# Editing a minibinder against a carboxypeptidase regulatory-like domain-containing protein

The target was a carboxypeptidase regulatory-like domain-containing protein from Betaproteobacteria.

Target sequence, possibly a single domain: MNTIHSQQYSALMLGLLLGLAPLALHAEDAMPATLQAANLQIQQQNGIAYLSGGVGQDESQAIKQSAGYSLHLTFSEGGGQYVVGVDVDIRTSKGQPVLSLQQVGPLLYADLPAGSYRVDASYMGMRQQRNVQLGRNGSRSLNFNWR

Starting minibinder: MSEEQKEQVENYAAKFKKLFKKYGLGRNVSEEEIKNVLKEIAETAKTYEEAWELFKERLRDVFGISEEEIEKLEKLLYNRLLGFLANLGLKRFQ

In silico complex, binder last:
Amino acid sequence: MNTIHSQQYSALMLGLLLGLAPLALHAEDAMPATLQAANLQIQQQNGIAYLSGGVGQDESQAIKQSAGYSLHLTFSEGGGQYVVGVDVDIRTSKGQPVLSLQQVGPLLYADLPAGSYRVDASYMGMRQQRNVQLGRNGSRSLNFNWR
Amino acid sequence: MSEEQKEQVENYAAKFKKLFKKYGLGRNVSEEEIKNVLKEIAETAKTYEEAWELFKERLRDVFGISEEEIEKLEKLLYNRLLGFLANLGLKRFQ
């Protein structure tokens, strides 16, 4: 049977990349320890770094503690119960595609440049759209809830 | 199990029962039977793969849901299971 769960989170790959770097004592940062402990991988699309996950307390804490992500998305239903299986499409306010991901949640943290964006999130065929303005510093949080 | 976790088991048992009824799955499974399976998964599985494989086994053996039905609804069932695990607040999953 073909599995649906993500198999792209290879801490072993990140571990191999980091195996010799600590001994070299470089200024370059190693993968944060909290992400490694949660078996999370920083992913990229169109030059945009992002973290997706949050199933389990270790993943959720690791993502929430991560710095450098200007947009924080949380996906829920009903009275605030986390959901998985959200399709996300982020475009600039002028319609240029920025990030397109399928079946994510409950958390998505993305490092978008400063600017104006339209965020579309779809869960179970139900679409919601939010506009957001991101500055050069800090972060903005959007909570999508499907009733 | 904490009180919050027990509440999530009850909530998701109801969600799965509605899903089973909507798609005509299984032998009119009770919420209590679903609760027992969800508790078992929460108490024993340590990875997403273990949770999904155990859940599929129980879908077949306890709920009478065929392998063909599971394959057709795989994304829906898997995403609902992961939603349960996310809201349960278990410390570690991979």
């Amino acid at each position: 049977m073909n599995t649906i769960h993500s198999q792209q989170y290879s801490a072993l790959m990140l571990g191999l990349l980091l195996g010799l770097a600590p001994l070299a004592l470089h200024a370059e940062d190693a993968m944060p320890a909290t992400l490694q402990a949660a078996n999370l991988q920083i992913q990229q699309q169109n030059g945009i770094a992002y973290l997706s996950g949050g199933v389990g307390q270790d993943e959720s804490q690791a993502i929430k503690q991560s710095a450098g992500y200007s947009l924080h998305l949380t996906f829920s239903e009903g009275g605030g119960q986390y959901v998985v299986g959200v399709d996300v499409d982020i475009r600039t306010s002028k319609g240029q595609p920025v990030l397109s991901l399928q079946q994510v949640g409950p958390l998505l943290y993305a490092d978008l440049p400063a600017g104006s964006y339209r965020v579309d999130a779809s869960y179970m065929g139900m679409r919601q759209q939010r506009n957001v303005q991101l500055g050069r510093n800090g972060s903005r949080s959007l909570n999508f809830n499907w009733r | 199990m904490s009180e919050e976790q027990k509440e999530q088991v009850e909530n998701y048992a109801a969600k799965f029962k509605k899903l089973f009824k909507k798609y005509g799955l299984g032998r009119n499974v009770s919420e209590e039977e679903i609760k027992n399976v969800l508790k078992e998964i929460a108490e024993t599985a340590k990875t997403y793969e273990e949770a999904w494989e155990l859940f599929k086994e129980r879908l077949r053996d306890v709920f009478g849901i065929s392998e063909e039905e599971i394959e057709k609804l795989e994304k829906l069932l898997y995403n609902r299971l992961l939603g349960f695990l996310a809201n349960l607040g278990l410390k570690r999953f991979q």

Every verdict on binding came from rating a predicted interface, so structures and outcomes alike were computed, not measured.

## Round 1: N79L

Once N79L was introduced, the design became a weaker binder in the prediction. Asn79, in the binder's fifth helix, had rested against target Val84 and Gly85 while hydrogen bonding to Gln103. The variant could not be placed reliably on the target. Leucine is similar in size but has no amide, so the missing hydrogen bond was a plausible cause.

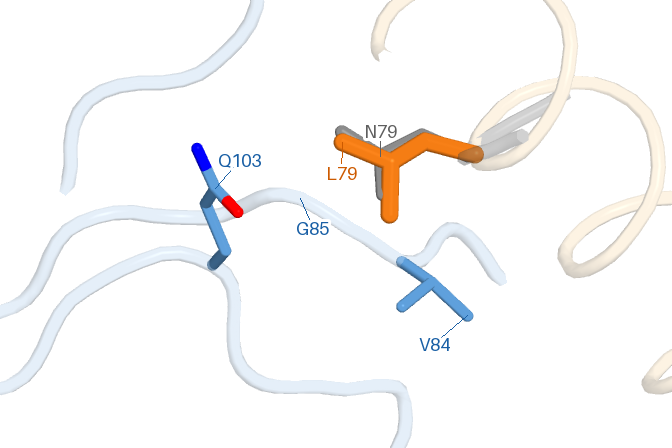
N79L near target Val84, Gly85 and Gln103, with the old side chain in gray, the new one in orange and target residues in blue. The close-ups each come from a single predicted structure, whose polar contacts are dashed; the text follows the consensus of the predictions, so the two can differ.

## Round 2: Q8S and E49N

Applied to the starting design, Q8S and E49N were predicted to disfavor binding. Binder Gln8, in the first helix, had hydrogen bonded to target Gln81, while Glu49, in the third, only grazed target His5. No dependable pose emerged. Serine may have been too short to reach Gln81, but the two edits' effects could not be separated.

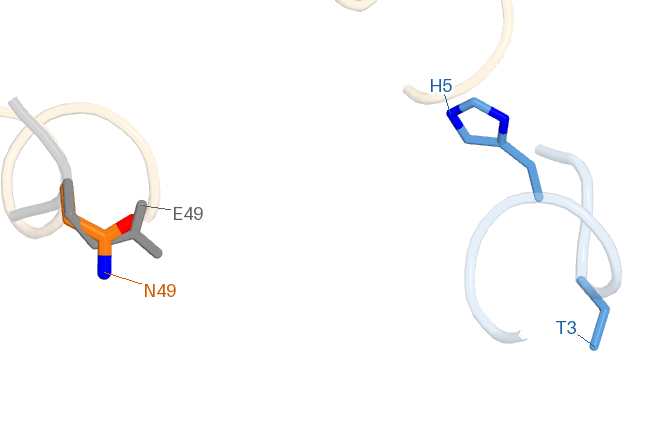
E49N beside target Thr3 and His5.

## Round 3: E74F

The E74F variant was expected to bind on par with the starting design, which remained the best design so far. Glu74, in the binder's fifth helix, had leaned on target Met1, whereas phenylalanine found no consistent partner. Losing that contact at no apparent cost suggested that the very tip of the target chain offered little grip.

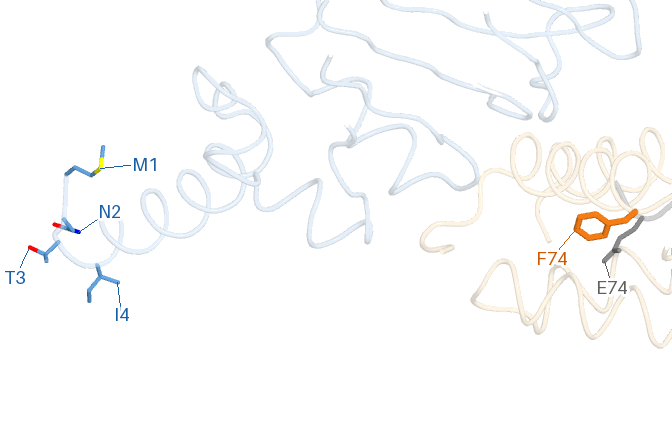
E74F with target Met1, Asn2, Thr3 and Ile4.

## Round 4: N87L

Given N87L, predicted binding was greatly diminished. Asn87, in the binder's fifth helix, had nestled against target Gln81 and Tyr82 and hydrogen bonded to the Tyr82 backbone. The variant had no trustworthy pose. An amide suits the exposed backbone of a strand, whereas leucine would cover those polar groups without satisfying them, which probably contributed to the drop.

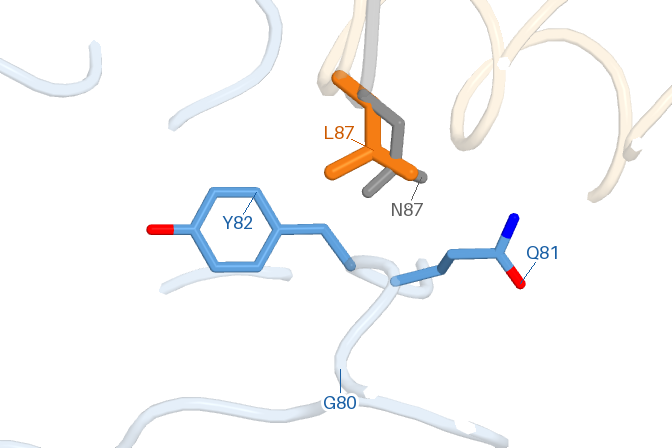
N87L overlaid on the earlier design's pose, near target Gly80, Gln81 and Tyr82.

## Round 5: Q8Y and R92K

With Q8Y and R92K in place, the design became a weaker predicted binder. Binder Gln8 had supplied the hydrogen bond to target Gln81, and Arg92, in the binder's terminal loop, had only brushed target Asp58. The new complex was too uncertain to read contacts from. Both variants that replaced Gln8 had now fared worse, but each carried a second edit, so the blame stayed unassigned.

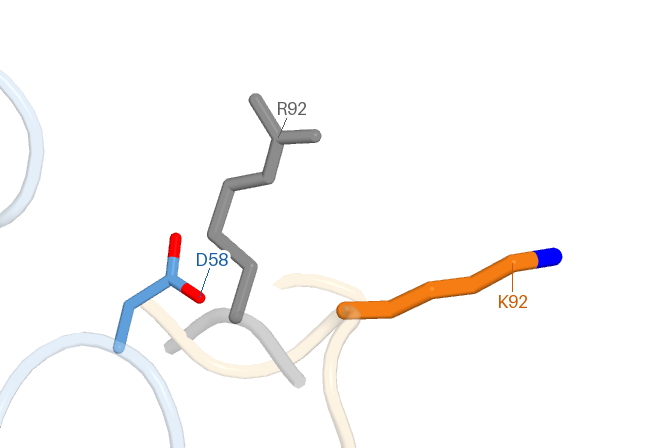
R92K next to target Asp58.

## Round 6: N87D

Applied to the still unchanged starting design, N87D strongly disfavored modelled binding. No reliable pose showed whether the contacts with target Gln81 and Tyr82 survived. Aspartate keeps asparagine's shape but adds a negative charge and cannot donate a side-chain hydrogen bond. Leucine cannot donate one either, so both results at binder position 87 pointed toward a need for a donor facing the Tyr82 backbone.

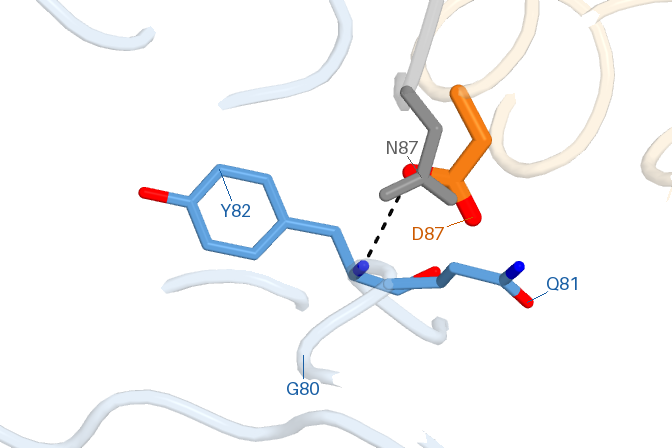
N87D with target Gly80, Gln81 and Tyr82.

## Round 7: I70W

The I70W variant was predicted to bind more strongly than the starting design, and it became the best design so far. Neither isoleucine nor tryptophan at this position in the binder's fourth helix made lasting contact with the target. Elsewhere, binder Phe93 settled against target Val55, and binder Lys15 lost its hydrogen bond to target Gln81. The bulky ring may have adjusted the binder's own packing, but the contacts offered no direct explanation.

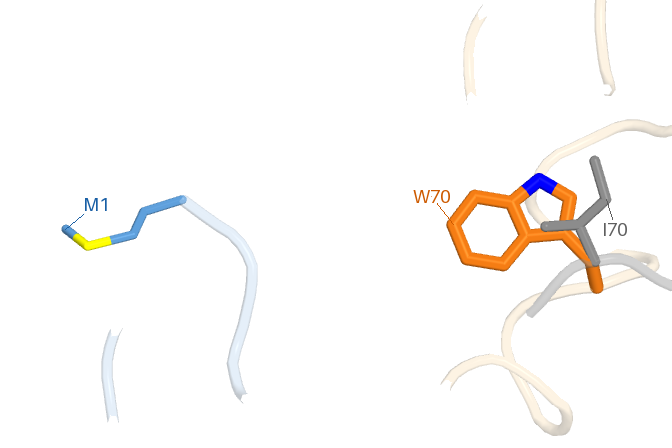
I70W with target Met1.

## Round 8: L82M

Given L82M on top of I70W, expected binding improved, and the edit was carried forward. Leu82, in the binder's fifth helix, had lain against target Val84, and methionine kept the same partner. Both are hydrophobic, but methionine is unbranched and more flexible, so it may have fitted around the valine more comfortably.

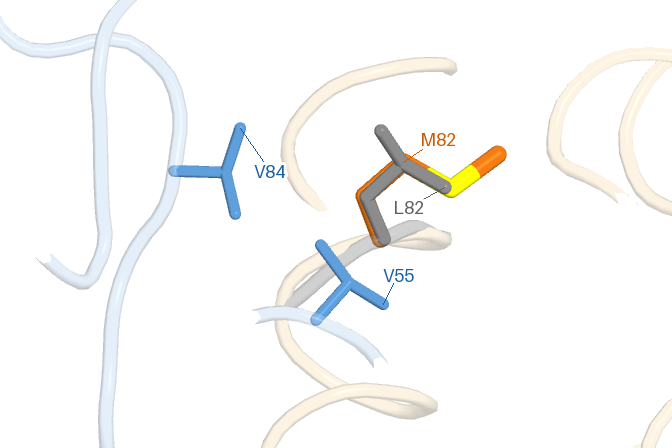
L82M beside target Val55 and Val84.

## Round 9: L85M

Once L85M was added, the design became a much weaker binder in the prediction, and the edit was dropped. Leu85, also in the binder's fifth helix, had made only glancing contact with target Val55, and the variant yielded no convincing pose. So light a contact did not explain so large a loss. Leucine may instead have supported the binder's own fold.

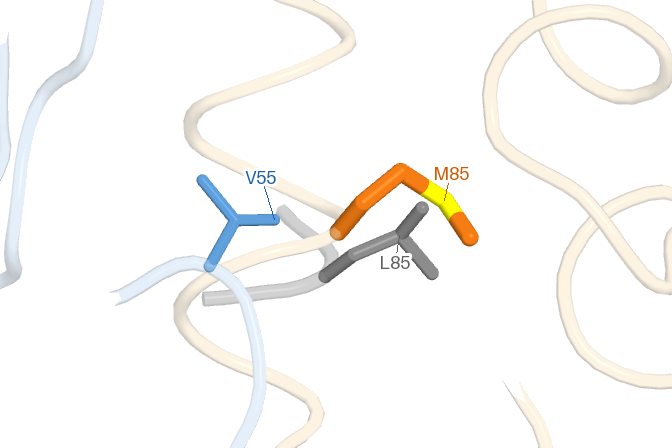
L85M near target Val55.

## Round 10: Y48L and Q94M

Applied to the best design so far, Y48L and Q94M heavily disfavored computed binding, and neither was kept. Tyr48, in the binder's third helix, had pressed against target Val55 and Glu59 and hydrogen bonded to the latter. Leucine retained only the Val55 contact.

Gln94, the binder's last residue, had hydrogen bonded to the backbone of target Ala37 and touched Ala38 and Asn39, whereas methionine held nothing consistently. Binder Phe93 also came away from target Val55 and Gly56. Each edit removed a polar contact, so either or both could have been responsible.

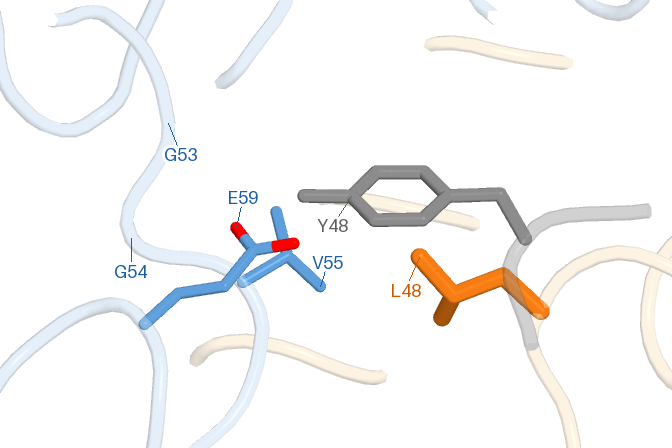
Y48L with target Gly53, Gly54, Val55 and Glu59.

## Round 11: K91S

The K91S variant was expected to bind far more weakly than the best design so far and was set aside. Lys91, in the binder's terminal loop, had shared a backbone-to-backbone hydrogen bond with target Asp58. Serine merely skimmed Gln57 and Asp58. Further along, binder Phe93 lost target Val55 and Gly56, and binder Gln94 lost target Ala38. Serine has the same backbone groups as lysine, so the longer side chain probably helped hold the whole tail in position.

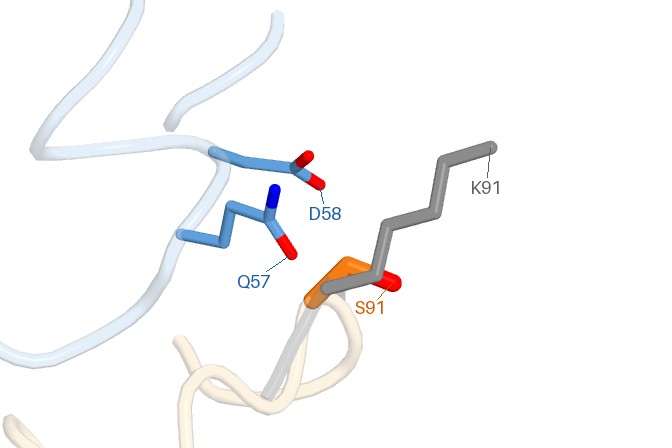
K91S beside target Gln57 and Asp58.

## Round 12: N79D

Given N79D, modelled binding was sharply diminished, so Asn79 stayed. The original contacts with target Val84, Gly85 and Gln103 gave way to an uncertain pose. Aspartate, like leucine in round 1, lacks the amide's hydrogen bond donor. It would also put a charge against the nonpolar Val84, which may explain why the setback was large this time.

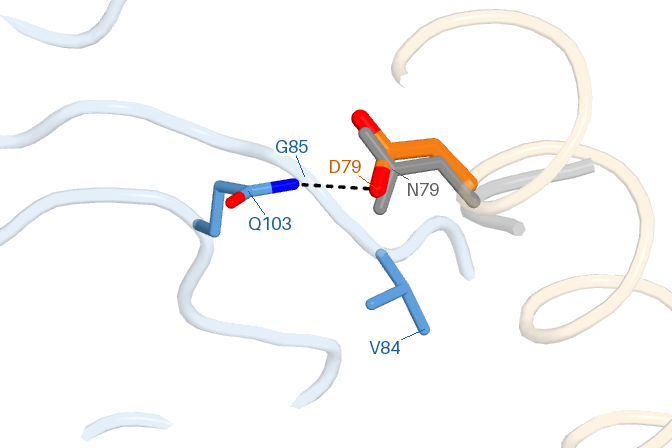
N79D with target Val84, Gly85 and Gln103.

## Round 13: G89T

Once G89T was introduced, the design became a far weaker predicted binder, and glycine was retained. Gly89, in the loop after the binder's fifth helix, had scarcely reached target Gln57, and the variant could not be positioned with confidence. That faint contact did not account for the result. Glycine allows backbone angles that threonine resists, so the edit may have disrupted the turn leading into the tail.

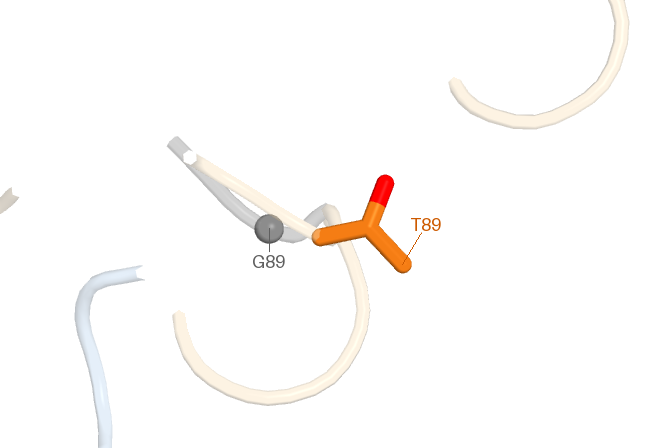
G89T overlaid on the earlier design's pose, with no target residue close enough to draw.

## Round 14: Y12F and Y48R

Applied to the best design so far, Y12F and Y48R were predicted to favor binding, and both joined I70W and L82M. Tyr12, in the binder's first helix, had originally hydrogen bonded to the target Tyr82 backbone, but by now it only grazed Glu77, Gln81 and Tyr82. Phenylalanine, without the hydroxyl, sat against Gln81.

Binder Arg48 kept the contact with target Val55 and replaced tyrosine's hydrogen bond to Glu59 with a salt bridge. Its long aliphatic stem and charged tip plausibly suited that pairing of valine and acid, although neither edit was tested alone. The gain came despite binder Gln8 losing its hydrogen bond to target Gln81 and binder Gln94 leaving target Ala38.

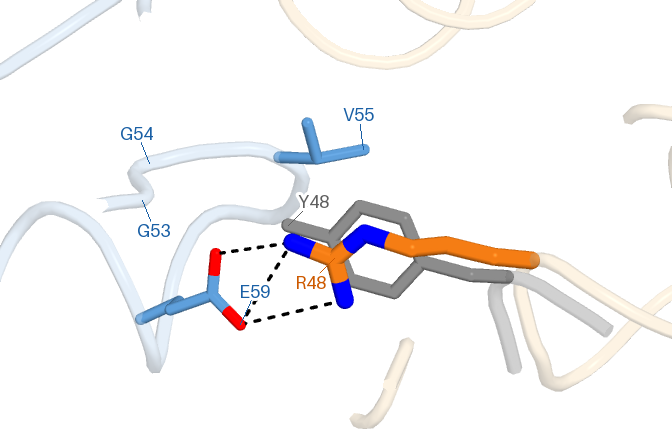
Y48R with target Gly53, Gly54, Val55 and Glu59.

## Round 15: R80K

The R80K variant was expected to bind more strongly than the best design so far, and the edit was kept. Arg80, in the binder's fifth helix, had formed a salt bridge with target Glu77. Lysine preserved it and added a hydrogen bond to target Tyr123. Its compact charged tip may have fitted between the two partners better than arginine's broad, flat one.

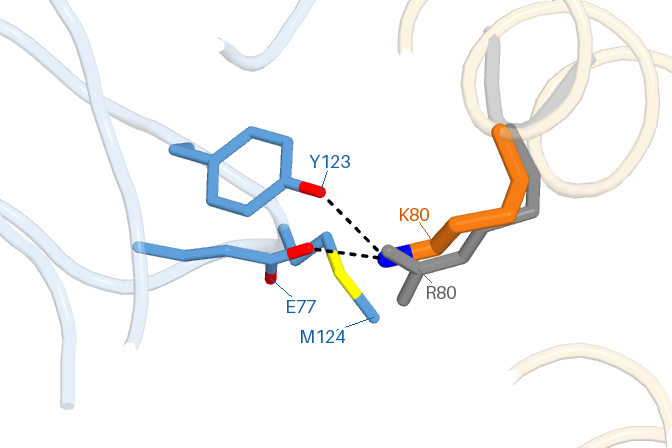
R80K near target Glu77, Tyr123 and Met124.

## The final design

The best design overall carried Y12F, Y48R, I70W, R80K and L82M. Its predicted binding was far better than the starting design's, and its interface was modelled with confidence.

Final sequence: MSEEQKEQVENFAAKFKKLFKKYGLGRNVSEEEIKNVLKEIAETAKTREEAWELFKERLRDVFGISEEEWEKLEKLLYNKLMGFLANLGLKRFQ

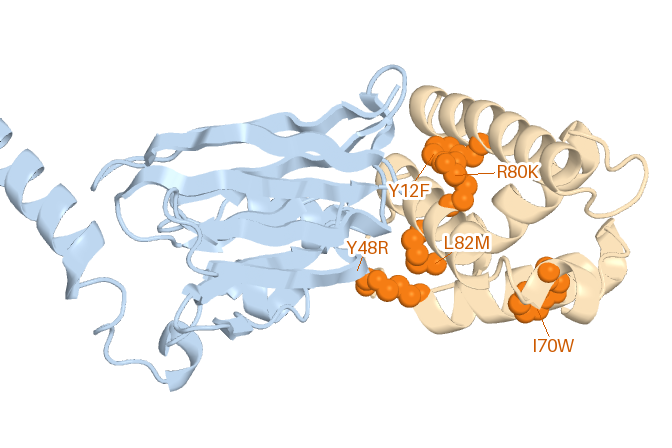
The whole final complex, with the target in pale blue, the binder in pale orange and side chains that differ from the start as orange spheres.

## What this target wants from a binder

The predictions favored an interface built on the binder's fifth helix, with two neutral amides: Asn79 facing target Gln103, and Asn87 facing the target Tyr82 backbone. Between them sat hydrophobic binder residues, a flexible Met82 on target Val84 and a small Ala86, never edited, against target Val55, Tyr82 and Pro106.

They also favored positive charges opposite the target's acids, with binder Lys15 and Lys80 at Glu77 and binder Arg48 at Glu59. Arg48 was favored only in combination with binder Phe12, which lay against target Gln81. Binder Trp70 appeared to help indirectly.

The binder's tail provided further grip. Leu90 and Arg92 made backbone hydrogen bonds with target Gln57 and Asp58, while Lys91, Phe93 and Gln94 rested on target Gln57, Val55 and Asn39, respectively.

The predictions argued against leucine or aspartate in place of binder Asn79 or Asn87, against L85M, G89T and K91S, and against the pairs Y48L with Q94M, Q8S with E49N, and Q8Y with R92K. Binder Leu85 and Gly89 were worth keeping despite hardly meeting the target, so light contact alone was a poor guide to which residues could be changed.